Sequence changes in a designed minibinder against a Bacteroides RelE/ParE family toxin

The target was a type II toxin-antitoxin system toxin of the RelE/ParE family from Bacteroides, possibly one domain of the full protein: MGIIWDYEALDDLEDILCYIEVQFSMKEARLFRQQIVHVTRNLCEFPFLGKVEPLLEDFKEMELRSIPVDRLCKLIYAVMNDNVFIIALWDTRRNPKTLEQESKGRLR

The starting binder was a minibinder of 79 residues: MKTLKEEAAELFDKYINLYVRYILEYDVSKELRKEYRSLKNEFRDLLKSSDPSPASLKTAISSLKFAIERIKEEIKEQQ

Backbone model:
């Protein structure tokens, strides 16, 4: 099963990596990248490992799932056409309504 | 035989796939991040246009080829 990154999800990843590098260190940014690679590889093997995301349950066009990357970040994805589509990375400390609106807006 | 728009779209897909690998496996160059943000925005607009000019498509193809090579060079330097 393949992994496809939505362009805006890729921007989320870059923003988080840049934030970690500046606020903590290059080493911490590398650890976060490794965790992302680990989680996405697990999803290739077990695409339904994440739970249906409660904040996105009313989105009817597709089933949106989430899986933790670390204590403060989770990955939003869908399984479509034998691919895992990475839609967003959420900082779970942010306003859940803002995260919901941003993720749904990406899917149109 | 490919059209210019098809060639540009294929190069853009290649560039994005390479860039994803780059940011997941290597330390991110500030200059390559700026280039990525610029090219992504330009191409999103260009490929959505119903009638992009051949000159714009040729410029985009050239820019993507150079951007792909810059990522490859950066990867080699970090290996």
């Amino acid at each position: 099963m393949g992994i496809i990154w939505d362009y805006e999800a890729l921007d989320d990843l870059e923003d988080i990596l840049c934030y970690i590098e500046v606020q903590f260190s290059m080493k911490e940014a590398r650890l976060f990248r490794q965790q992302i690679v680990h989680v996405t590889r697990n999803l290739c093997e077990f695409p339904f490992l994440g739970k249906v995301e409660p904040l996105l349950e009313d989105f009817k066009e597709m089933e949106l799932r989430s899986i933790p990357v670390d204590r403060l970040c989770k990955l939003i994805y869908a399984v479509m056409n034998d691919n895992v589509f990475i839609i967003a990375l959420w900082d779970t400390r942010r306003n859940p309504k803002t995260l919901e609106q941003e993720s749904k807006g990406r899917l149109r | 035989m490919k059209t210019l728009k098809e060639e540009a779209a294929e190069l853009f897909d290649k560039y994005i796939n390479l860039y994803v690998r780059y940011i997941l496996e290597y330390d991110v160059s500030k200059e390559l991040r700026k280039e990525y943000r610029s090219l992504k925005n330009e191409f999103r607009d260009l490929l959505k246009s119903s009638d992009p000019s051949p000159a714009s498509l040729k410029t985009a193809i050239s820019s993507l080829k150079f951007a792909i090579e810059r990522i490859k060079e950066e990867i080699k330097e970090q290996q």

The binder lay against a surface that combined nonpolar and charged side chains. Target residues Trp5, Leu10, Leu13, Ile36 and Val37 offered nonpolar surface, with Tyr7 beside them. Asp11, Glu14 and Asp15 made one part of the site acidic, whereas Arg30 and Arg33 made another part basic. Binder helix 1 supplied Phe12, Ile16, Tyr19, Val20, Ile23 and Leu24, mostly to the nonpolar surface. Binder helix 2 supplied Arg33, Tyr36, Arg37 and Lys40, mostly to the acidic part, and Asp27, in the loop between these helices, paired with the two target arginines. All structures were modelled, and each effect was worked out by comparing the interface scores that a prediction model gave to the mutant and to its parent; nothing was measured.

The first mutant carried Y19F in binder helix 1. Tyr19 had packed against target residues Leu10 and Glu14 and hydrogen-bonded to Glu14. The substitution left the predicted affinity essentially unchanged, and the parent sequence was retained. Phe19 still packed on Leu10 but lost both contacts with Glu14, as expected for a side chain without a hydroxyl group. Binder Ile23 gained a contact with target Leu17, which may have offset part of the loss.

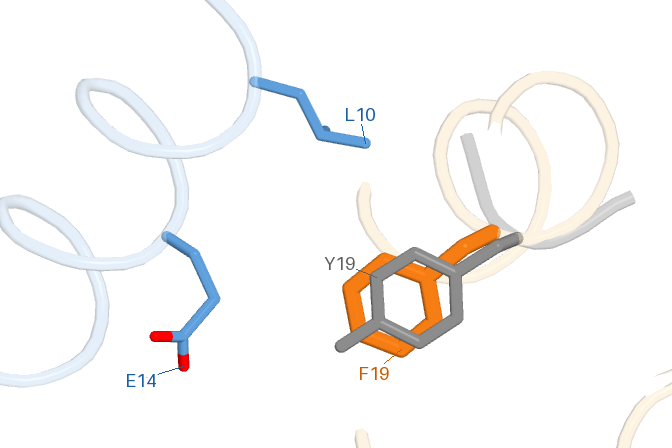
Close-up of Y19F, with the old side chain in gray, the new one in orange and target residues Leu10 and Glu14 in blue. In every panel, a dashed line is a polar contact in that particular model; the discussion ignores those that don't recur across predictions.

R33K altered binder helix 2, where Arg33 had formed salt bridges with target Glu14 and Asp15. This mutant ranked level with the parent sequence, which stayed in place. Lys33 kept the positive charge but made no lasting contact with the target. Elsewhere, binder Asn17 gained a hydrogen bond to the backbone of target Trp5, a possible compensation for the lost salt bridges.

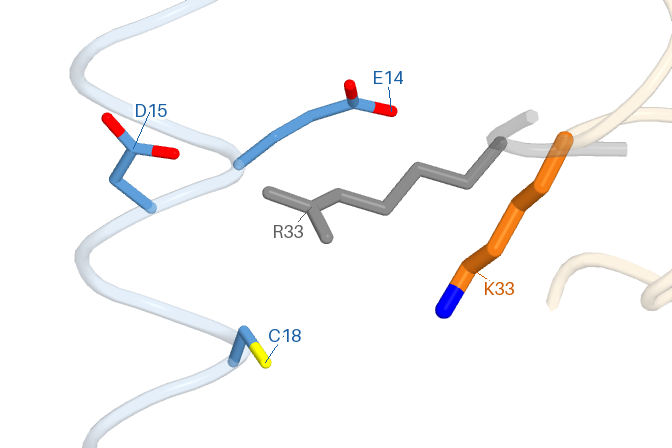
Close-up of R33K, with target residues Glu14, Asp15 and Cys18 drawn.

Two substitutions were then combined, Y36W in binder helix 2 and S63D in helix 3. Tyr36 had packed on target Leu10 and Glu14, while Ser63 had no steady contact with the target. The double mutant was superior by the score, and both substitutions entered the parent sequence. Trp36 packed on target Tyr7, Leu10 and Asp11, and Asp63 remained without a steady contact. The larger aromatic surface of tryptophan probably suited the site, although the share of each substitution could not be separated.

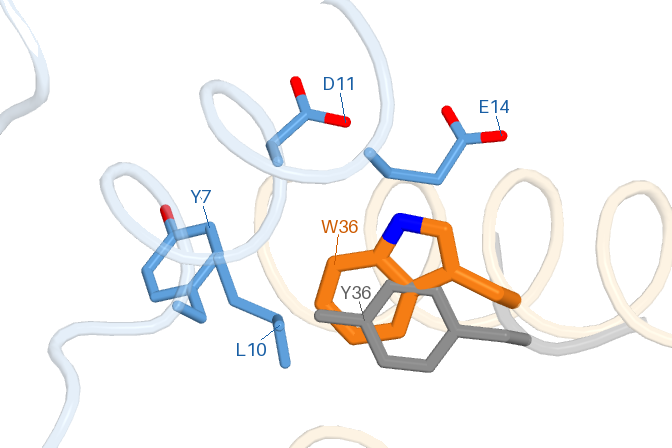
Close-up of Y36W, with target residues Tyr7, Leu10, Asp11 and Glu14 drawn.

On this new parent, R44M replaced an arginine in binder helix 2 that made only marginal contact with target Tyr7 and Glu8. Predicted binding was neither boosted nor diminished to any clear degree, so Arg44 was kept. Met44 packed on Tyr7, and binder Arg37 gained a salt bridge with target Asp11, but binder Ile23 lost its contact with Leu10. These mixed changes are in keeping with a neutral result.

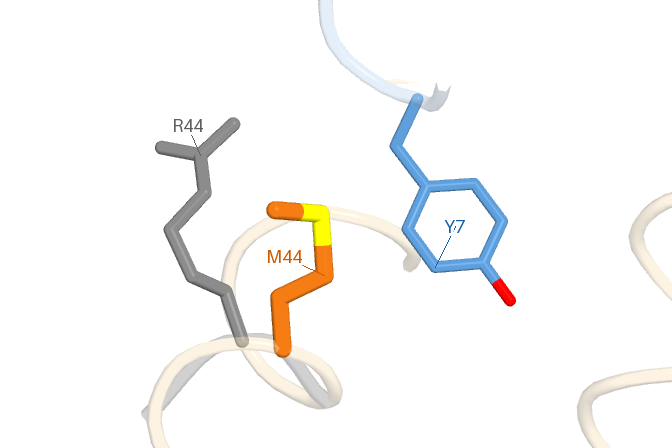
Close-up of R44M, with the old binder laid onto the new pose and target residue Tyr7 drawn.

The next mutant joined V20I in binder helix 1 to K40Y in helix 2. Val20 had packed on target Trp5 and Leu10; Lys40 had packed on Tyr7 and Asp11 and formed a salt bridge with Asp11. The pair was predicted to diminish binding, and neither substitution was adopted. Ile20 preserved the contacts of valine. Tyr40 packed on target Tyr7 and Leu10 and hydrogen-bonded to the backbone of Tyr7, but the salt bridge was gone. Both new side chains were bulkier than the old ones, and crowding may have contributed, though the pair does not show which substitution was responsible.

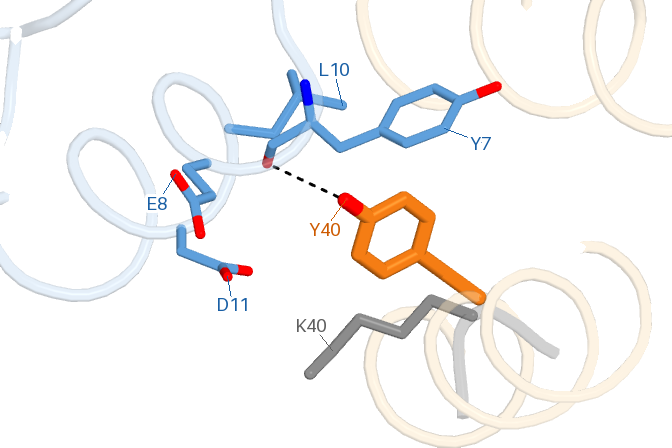
Close-up of K40Y, with the old binder laid onto the new pose and target residues Tyr7, Glu8, Leu10 and Asp11 drawn.

V20Y tested a much larger side chain at the same helix 1 position, where Val20 packed on target Trp5 and Leu10. The mutant was inferior by the score, and valine was retained. Tyr20 touched the same two target residues, so its own contacts did not explain the fall. A likely reason is that the added size disturbed neighbouring packing; binder Ile23, for one, lost its contact with Leu10.

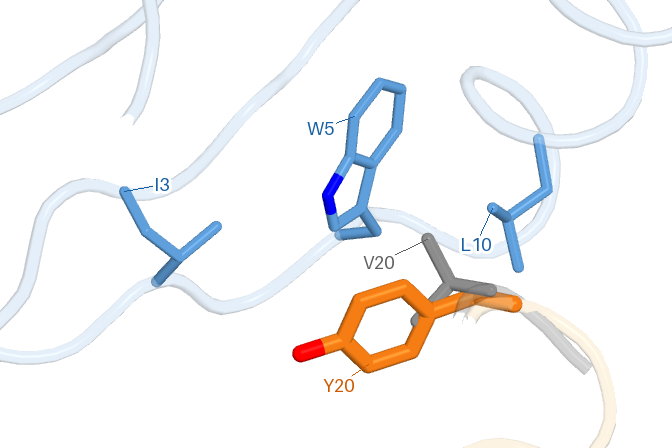
Close-up of V20Y, with target residues Ile3, Trp5 and Leu10 drawn.

F12L and L24F were introduced together, both in binder helix 1. Phe12 had packed on target Tyr7, and Leu24 on target Arg33, Ile36 and Val37. Predicted affinity fell sharply, and both substitutions were discarded. Leu12 still packed on Tyr7, while Phe24 reached target Trp5, Leu13, Ile36 and Val37 but no longer Arg33. The direct contacts therefore gave little hint of so large a loss. Removal of the aromatic ring at position 12 may have mattered, but the two effects were not separated.

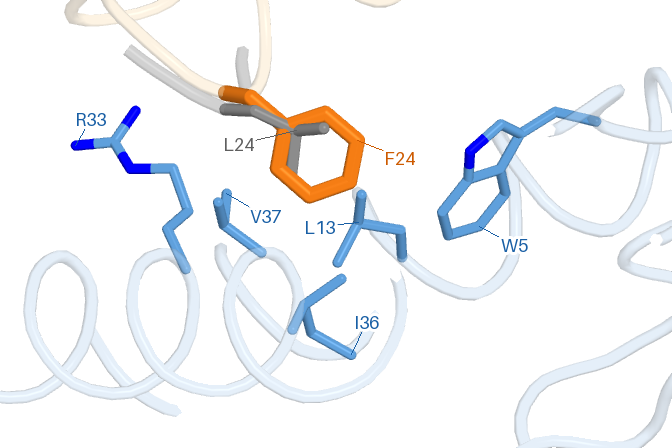
Close-up of L24F, with target residues Trp5, Leu13, Arg33, Ile36 and Val37 drawn.

N17Q lengthened a polar side chain in binder helix 1. In the parent sequence, Asn17 had no steady contact with the target. The mutant ranked better and became the new parent sequence, so Gln17 was carried forward. Gln17 packed on target Ile4 and Trp5 and hydrogen-bonded to the backbone of Trp5. The longer side chain probably allowed this reach. The gain came despite the loss of the contacts between binder Arg33 and target Glu14.

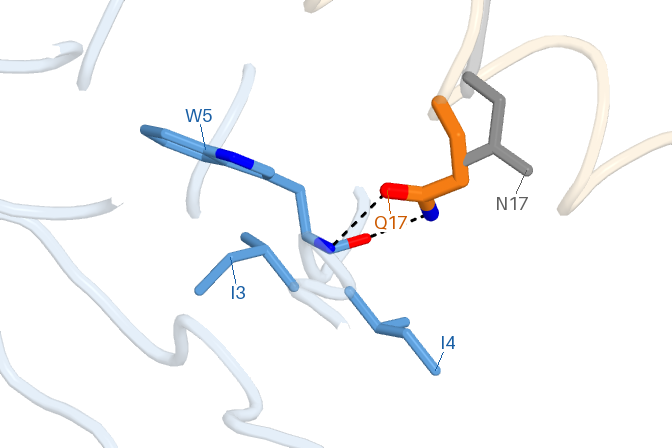
Close-up of N17Q, with target residues Ile3, Ile4 and Trp5 drawn.

I16E and I23V were next combined in binder helix 1. Ile16 had packed on target Tyr7 and Leu10, and Ile23 on target Leu13. By the score this mutant was far inferior, and the parent sequence was left unaltered. Glu16 kept only the contact with Tyr7. Val23 packed on target Leu13 and Glu14 and made a backbone hydrogen bond to target Arg33, but Gln17 lost all its contacts with Ile4 and Trp5. A charged side chain in place of a nonpolar one beside Leu10 was probably unfavourable, although the contribution of I23V remained unknown.

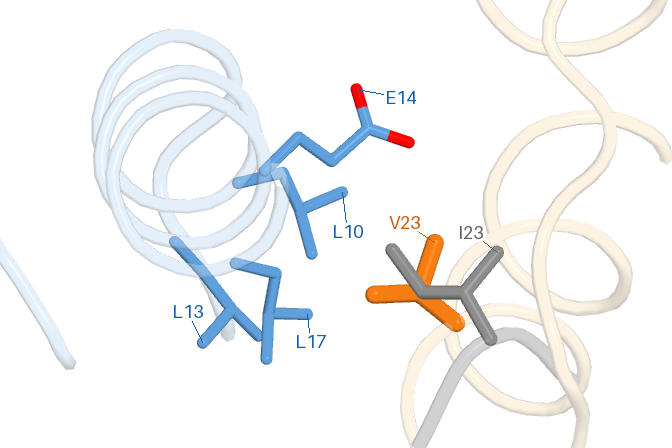
Close-up of I23V, with target residues Leu10, Leu13, Glu14 and Leu17 drawn.

R44Y returned to helix 2, where binder Arg44 now packed on target Tyr7. The score placed this mutant beside its parent, and arginine was kept. Tyr44 also packed on Tyr7. Around it, binder Asn41 gained a hydrogen bond to Tyr7 while binder Lys48 lost one, a roughly even exchange that may account for the unchanged rank.

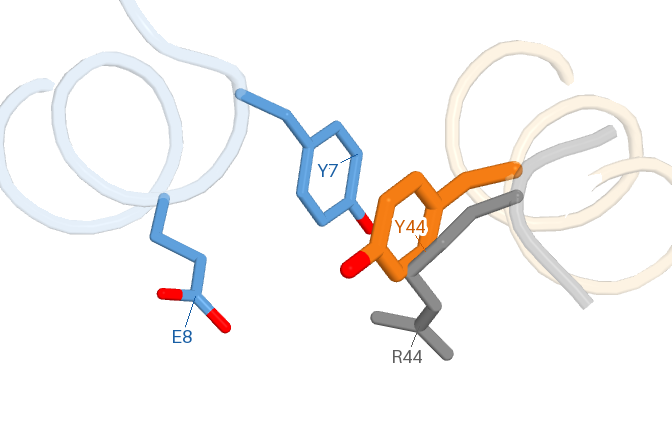
Close-up of R44Y, with target residues Tyr7 and Glu8 drawn.

K40A removed most of a long, charged side chain from binder helix 2. Lys40 had packed on target Leu10 and formed a salt bridge with target Asp11. The substitution was predicted to boost binding, and Ala40 was taken into the parent sequence. Ala40 packed on target Tyr7, and binder Arg33 regained its salt bridge with Glu14 while also packing on Leu17. The small side chain may have relieved crowding, and this apparently outweighed the lost charge pair.

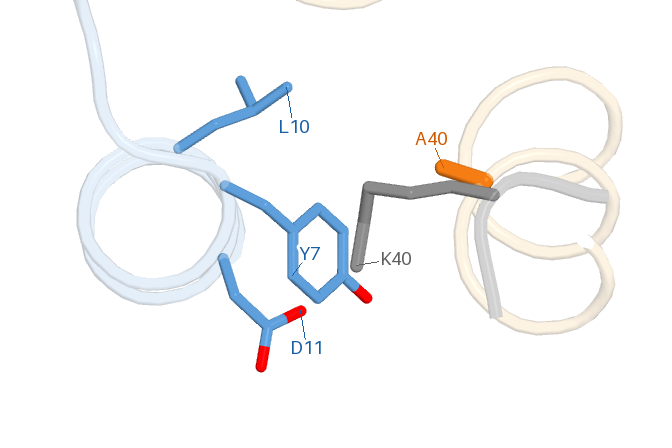
Close-up of K40A, with target residues Tyr7, Leu10 and Asp11 drawn.

With alanine at position 40, R37K was examined in the same helix. Arg37 had formed salt bridges with target Asp11 and Asp15, hydrogen-bonded to the backbone of Asp11 and packed on Glu14. The mutant ranked worse, and Arg37 stayed. Lys37 maintained both salt bridges but lost the hydrogen bond and the packing. Lysine has fewer hydrogen-bonding groups than arginine, which probably made it the poorer partner here.

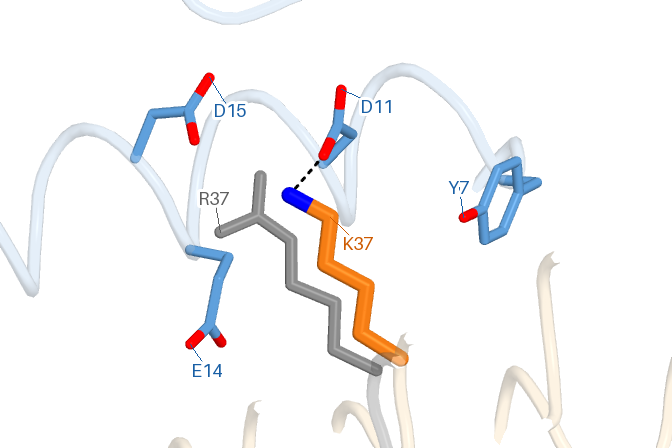
Close-up of R37K, with target residues Tyr7, Asp11, Glu14 and Asp15 drawn.

Y26W, in the loop after binder helix 1, was paired with N41D in helix 2. Tyr26 had brushed against target Arg33, and Asn41 had hydrogen-bonded to target Tyr7. A large drop in predicted affinity followed, and neither substitution was kept. Trp26 formed a backbone hydrogen bond to target Arg33, and Asp41 retained the bond to Tyr7. Binder Arg37, however, lost its hydrogen bond to the backbone of Asp11. The contacts did not fully explain the size of the drop, nor could it be assigned to one substitution.

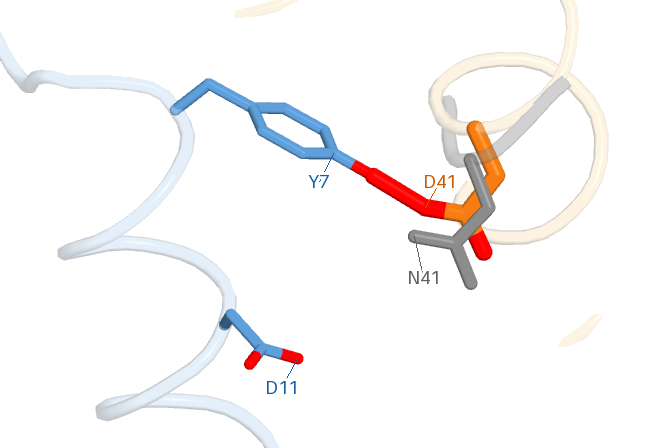
Close-up of N41D, with target residues Tyr7 and Asp11 drawn.

F12I exchanged an aromatic side chain for a branched aliphatic one in binder helix 1. Phe12 had packed on target Tyr7. This single substitution was predicted to diminish binding strongly, and phenylalanine was retained. Ile12 made no steady contact with the target, and binder Tyr19 also lost its contacts with Glu14. The absence of an aromatic surface against Tyr7 is the probable cause.

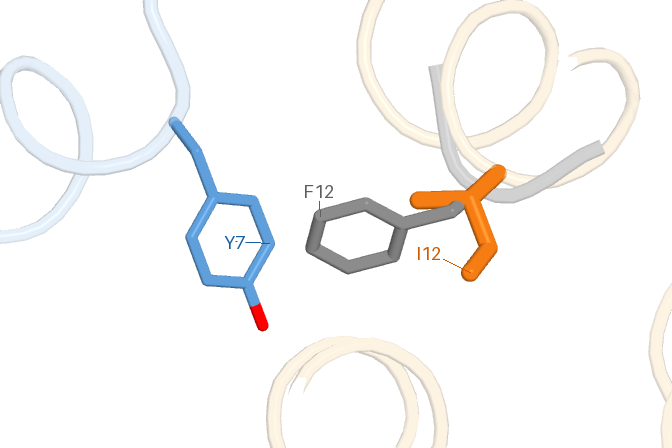
Close-up of F12I, with target residue Tyr7 drawn.

R44Y was examined again, now beside Ala40. In this parent, Arg44 packed on target Tyr7 and formed a salt bridge with target Glu8. The two sequences were practically equal by the score, and the parent sequence was unchanged. Tyr44 packed on both Tyr7 and Glu8 and hydrogen-bonded to Glu8, so a polar contact with Glu8 probably took over from the lost charge pair.

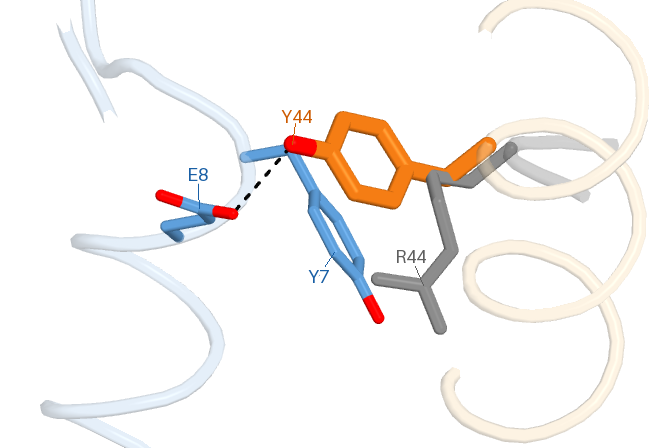
Close-up of R44Y, with target residues Tyr7 and Glu8 drawn.

N41D was then made alone. Asn41, in binder helix 2, had hydrogen-bonded to target Tyr7. The mutant was inferior by the score, and asparagine was kept. Asp41 preserved that hydrogen bond, added a backbone hydrogen bond to Tyr7 and packed on it, but its negative charge lay close to that of target Asp11. Repulsion between the like charges is the likeliest explanation.

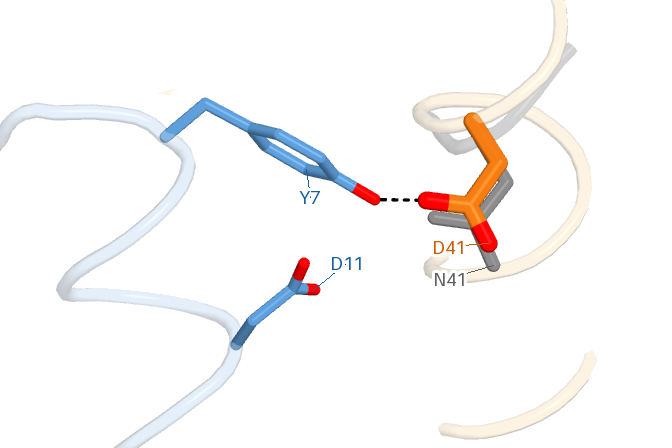
Close-up of N41D, with target residues Tyr7 and Asp11 drawn.

I23M and L24A changed adjacent positions in binder helix 1. Ile23 had packed on target Leu13 and made a backbone hydrogen bond to target Arg33; Leu24 had packed on target Trp5, Leu13, Arg33, Ile36 and Val37. Predicted affinity fell by a large margin, and both substitutions were rejected. The model did not settle on a reliable placement of this mutant, so its new contacts could not be read. Loss of nonpolar surface at position 24 may have contributed, but the role of I23M was not resolved.

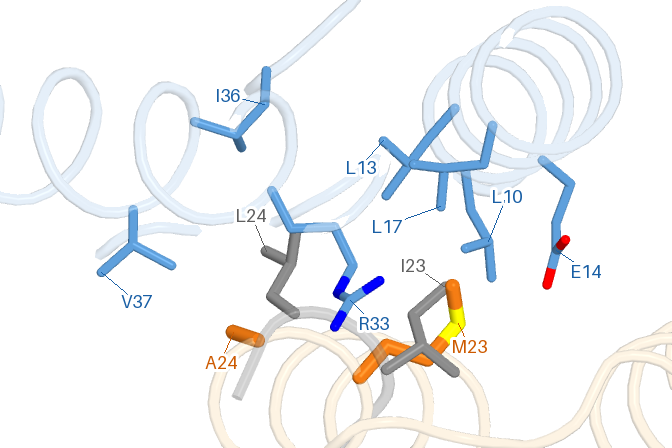
Close-up of L24A and I23M, with the variant laid onto the earlier design's pose and target residues Leu10, Leu13, Glu14, Leu17, Arg33, Ile36 and Val37 drawn.

E25N, at the end of binder helix 1, was combined with Y26W in the adjoining loop. Glu25 had no steady contact with the target, and Tyr26 only grazed target Arg33. The double mutant ranked much worse, and the parent sequence stood. Asn25 and Trp26 each made only slight contact with Arg33, while binder Arg37 lost its hydrogen bond to the backbone of Asp11. The contacts did not account for the size of the fall.

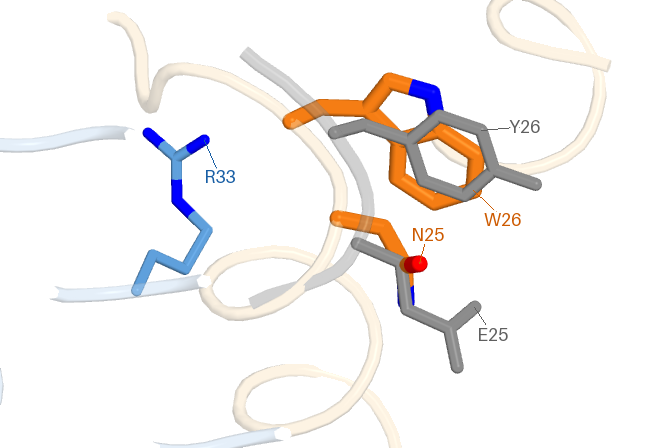
Close-up of Y26W and E25N, with target residue Arg33 drawn.

The best sequence overall was therefore the parent carrying N17Q, Y36W, K40A and S63D, which ranked far better than the starting binder and had a confidently predicted interface: MKTLKEEAAELFDKYIQLYVRYILEYDVSKELRKEWRSLANEFRDLLKSSDPSPASLKTAISDLKFAIERIKEEIKEQQ

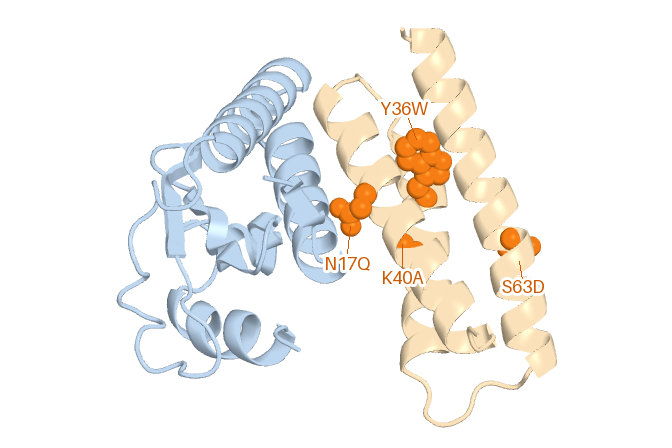
The whole final complex, with the target in pale blue, the binder in pale orange and the side chains that differ from the start shown as orange spheres.

Taken together, the predictions favor a binder whose first helix presents a nonpolar face to this target. Position 12 should carry phenylalanine against target Tyr7, since isoleucine alone was strongly unfavourable and leucine appeared in a poor pair. Position 20 favors compact valine; tyrosine was worse alone, and isoleucine was worse in combination. Isoleucine at 16 and 23 and leucine at 24 are best retained, although their replacements were tested only in pairs. At position 17, glutamine is favored for its reach to Ile4 and Trp5.

The second helix needs positive charge opposite the acidic residues, but not at every position. Arginine is favored over lysine at 37, whereas lysine was tolerated at 33 in the starting background. Alanine is favored at 40, tryptophan at 36 is supported only together with S63D, and position 44 accepted arginine, methionine or tyrosine about equally. The predictions advise against a negative charge at 41, near target Asp11, and against bulk at 20. They also urge caution with tryptophan at 26, which appeared only in strongly unfavourable pairs; N41D alone cost less than its pair with Y26W, which hints at a penalty from Trp26 without proving it.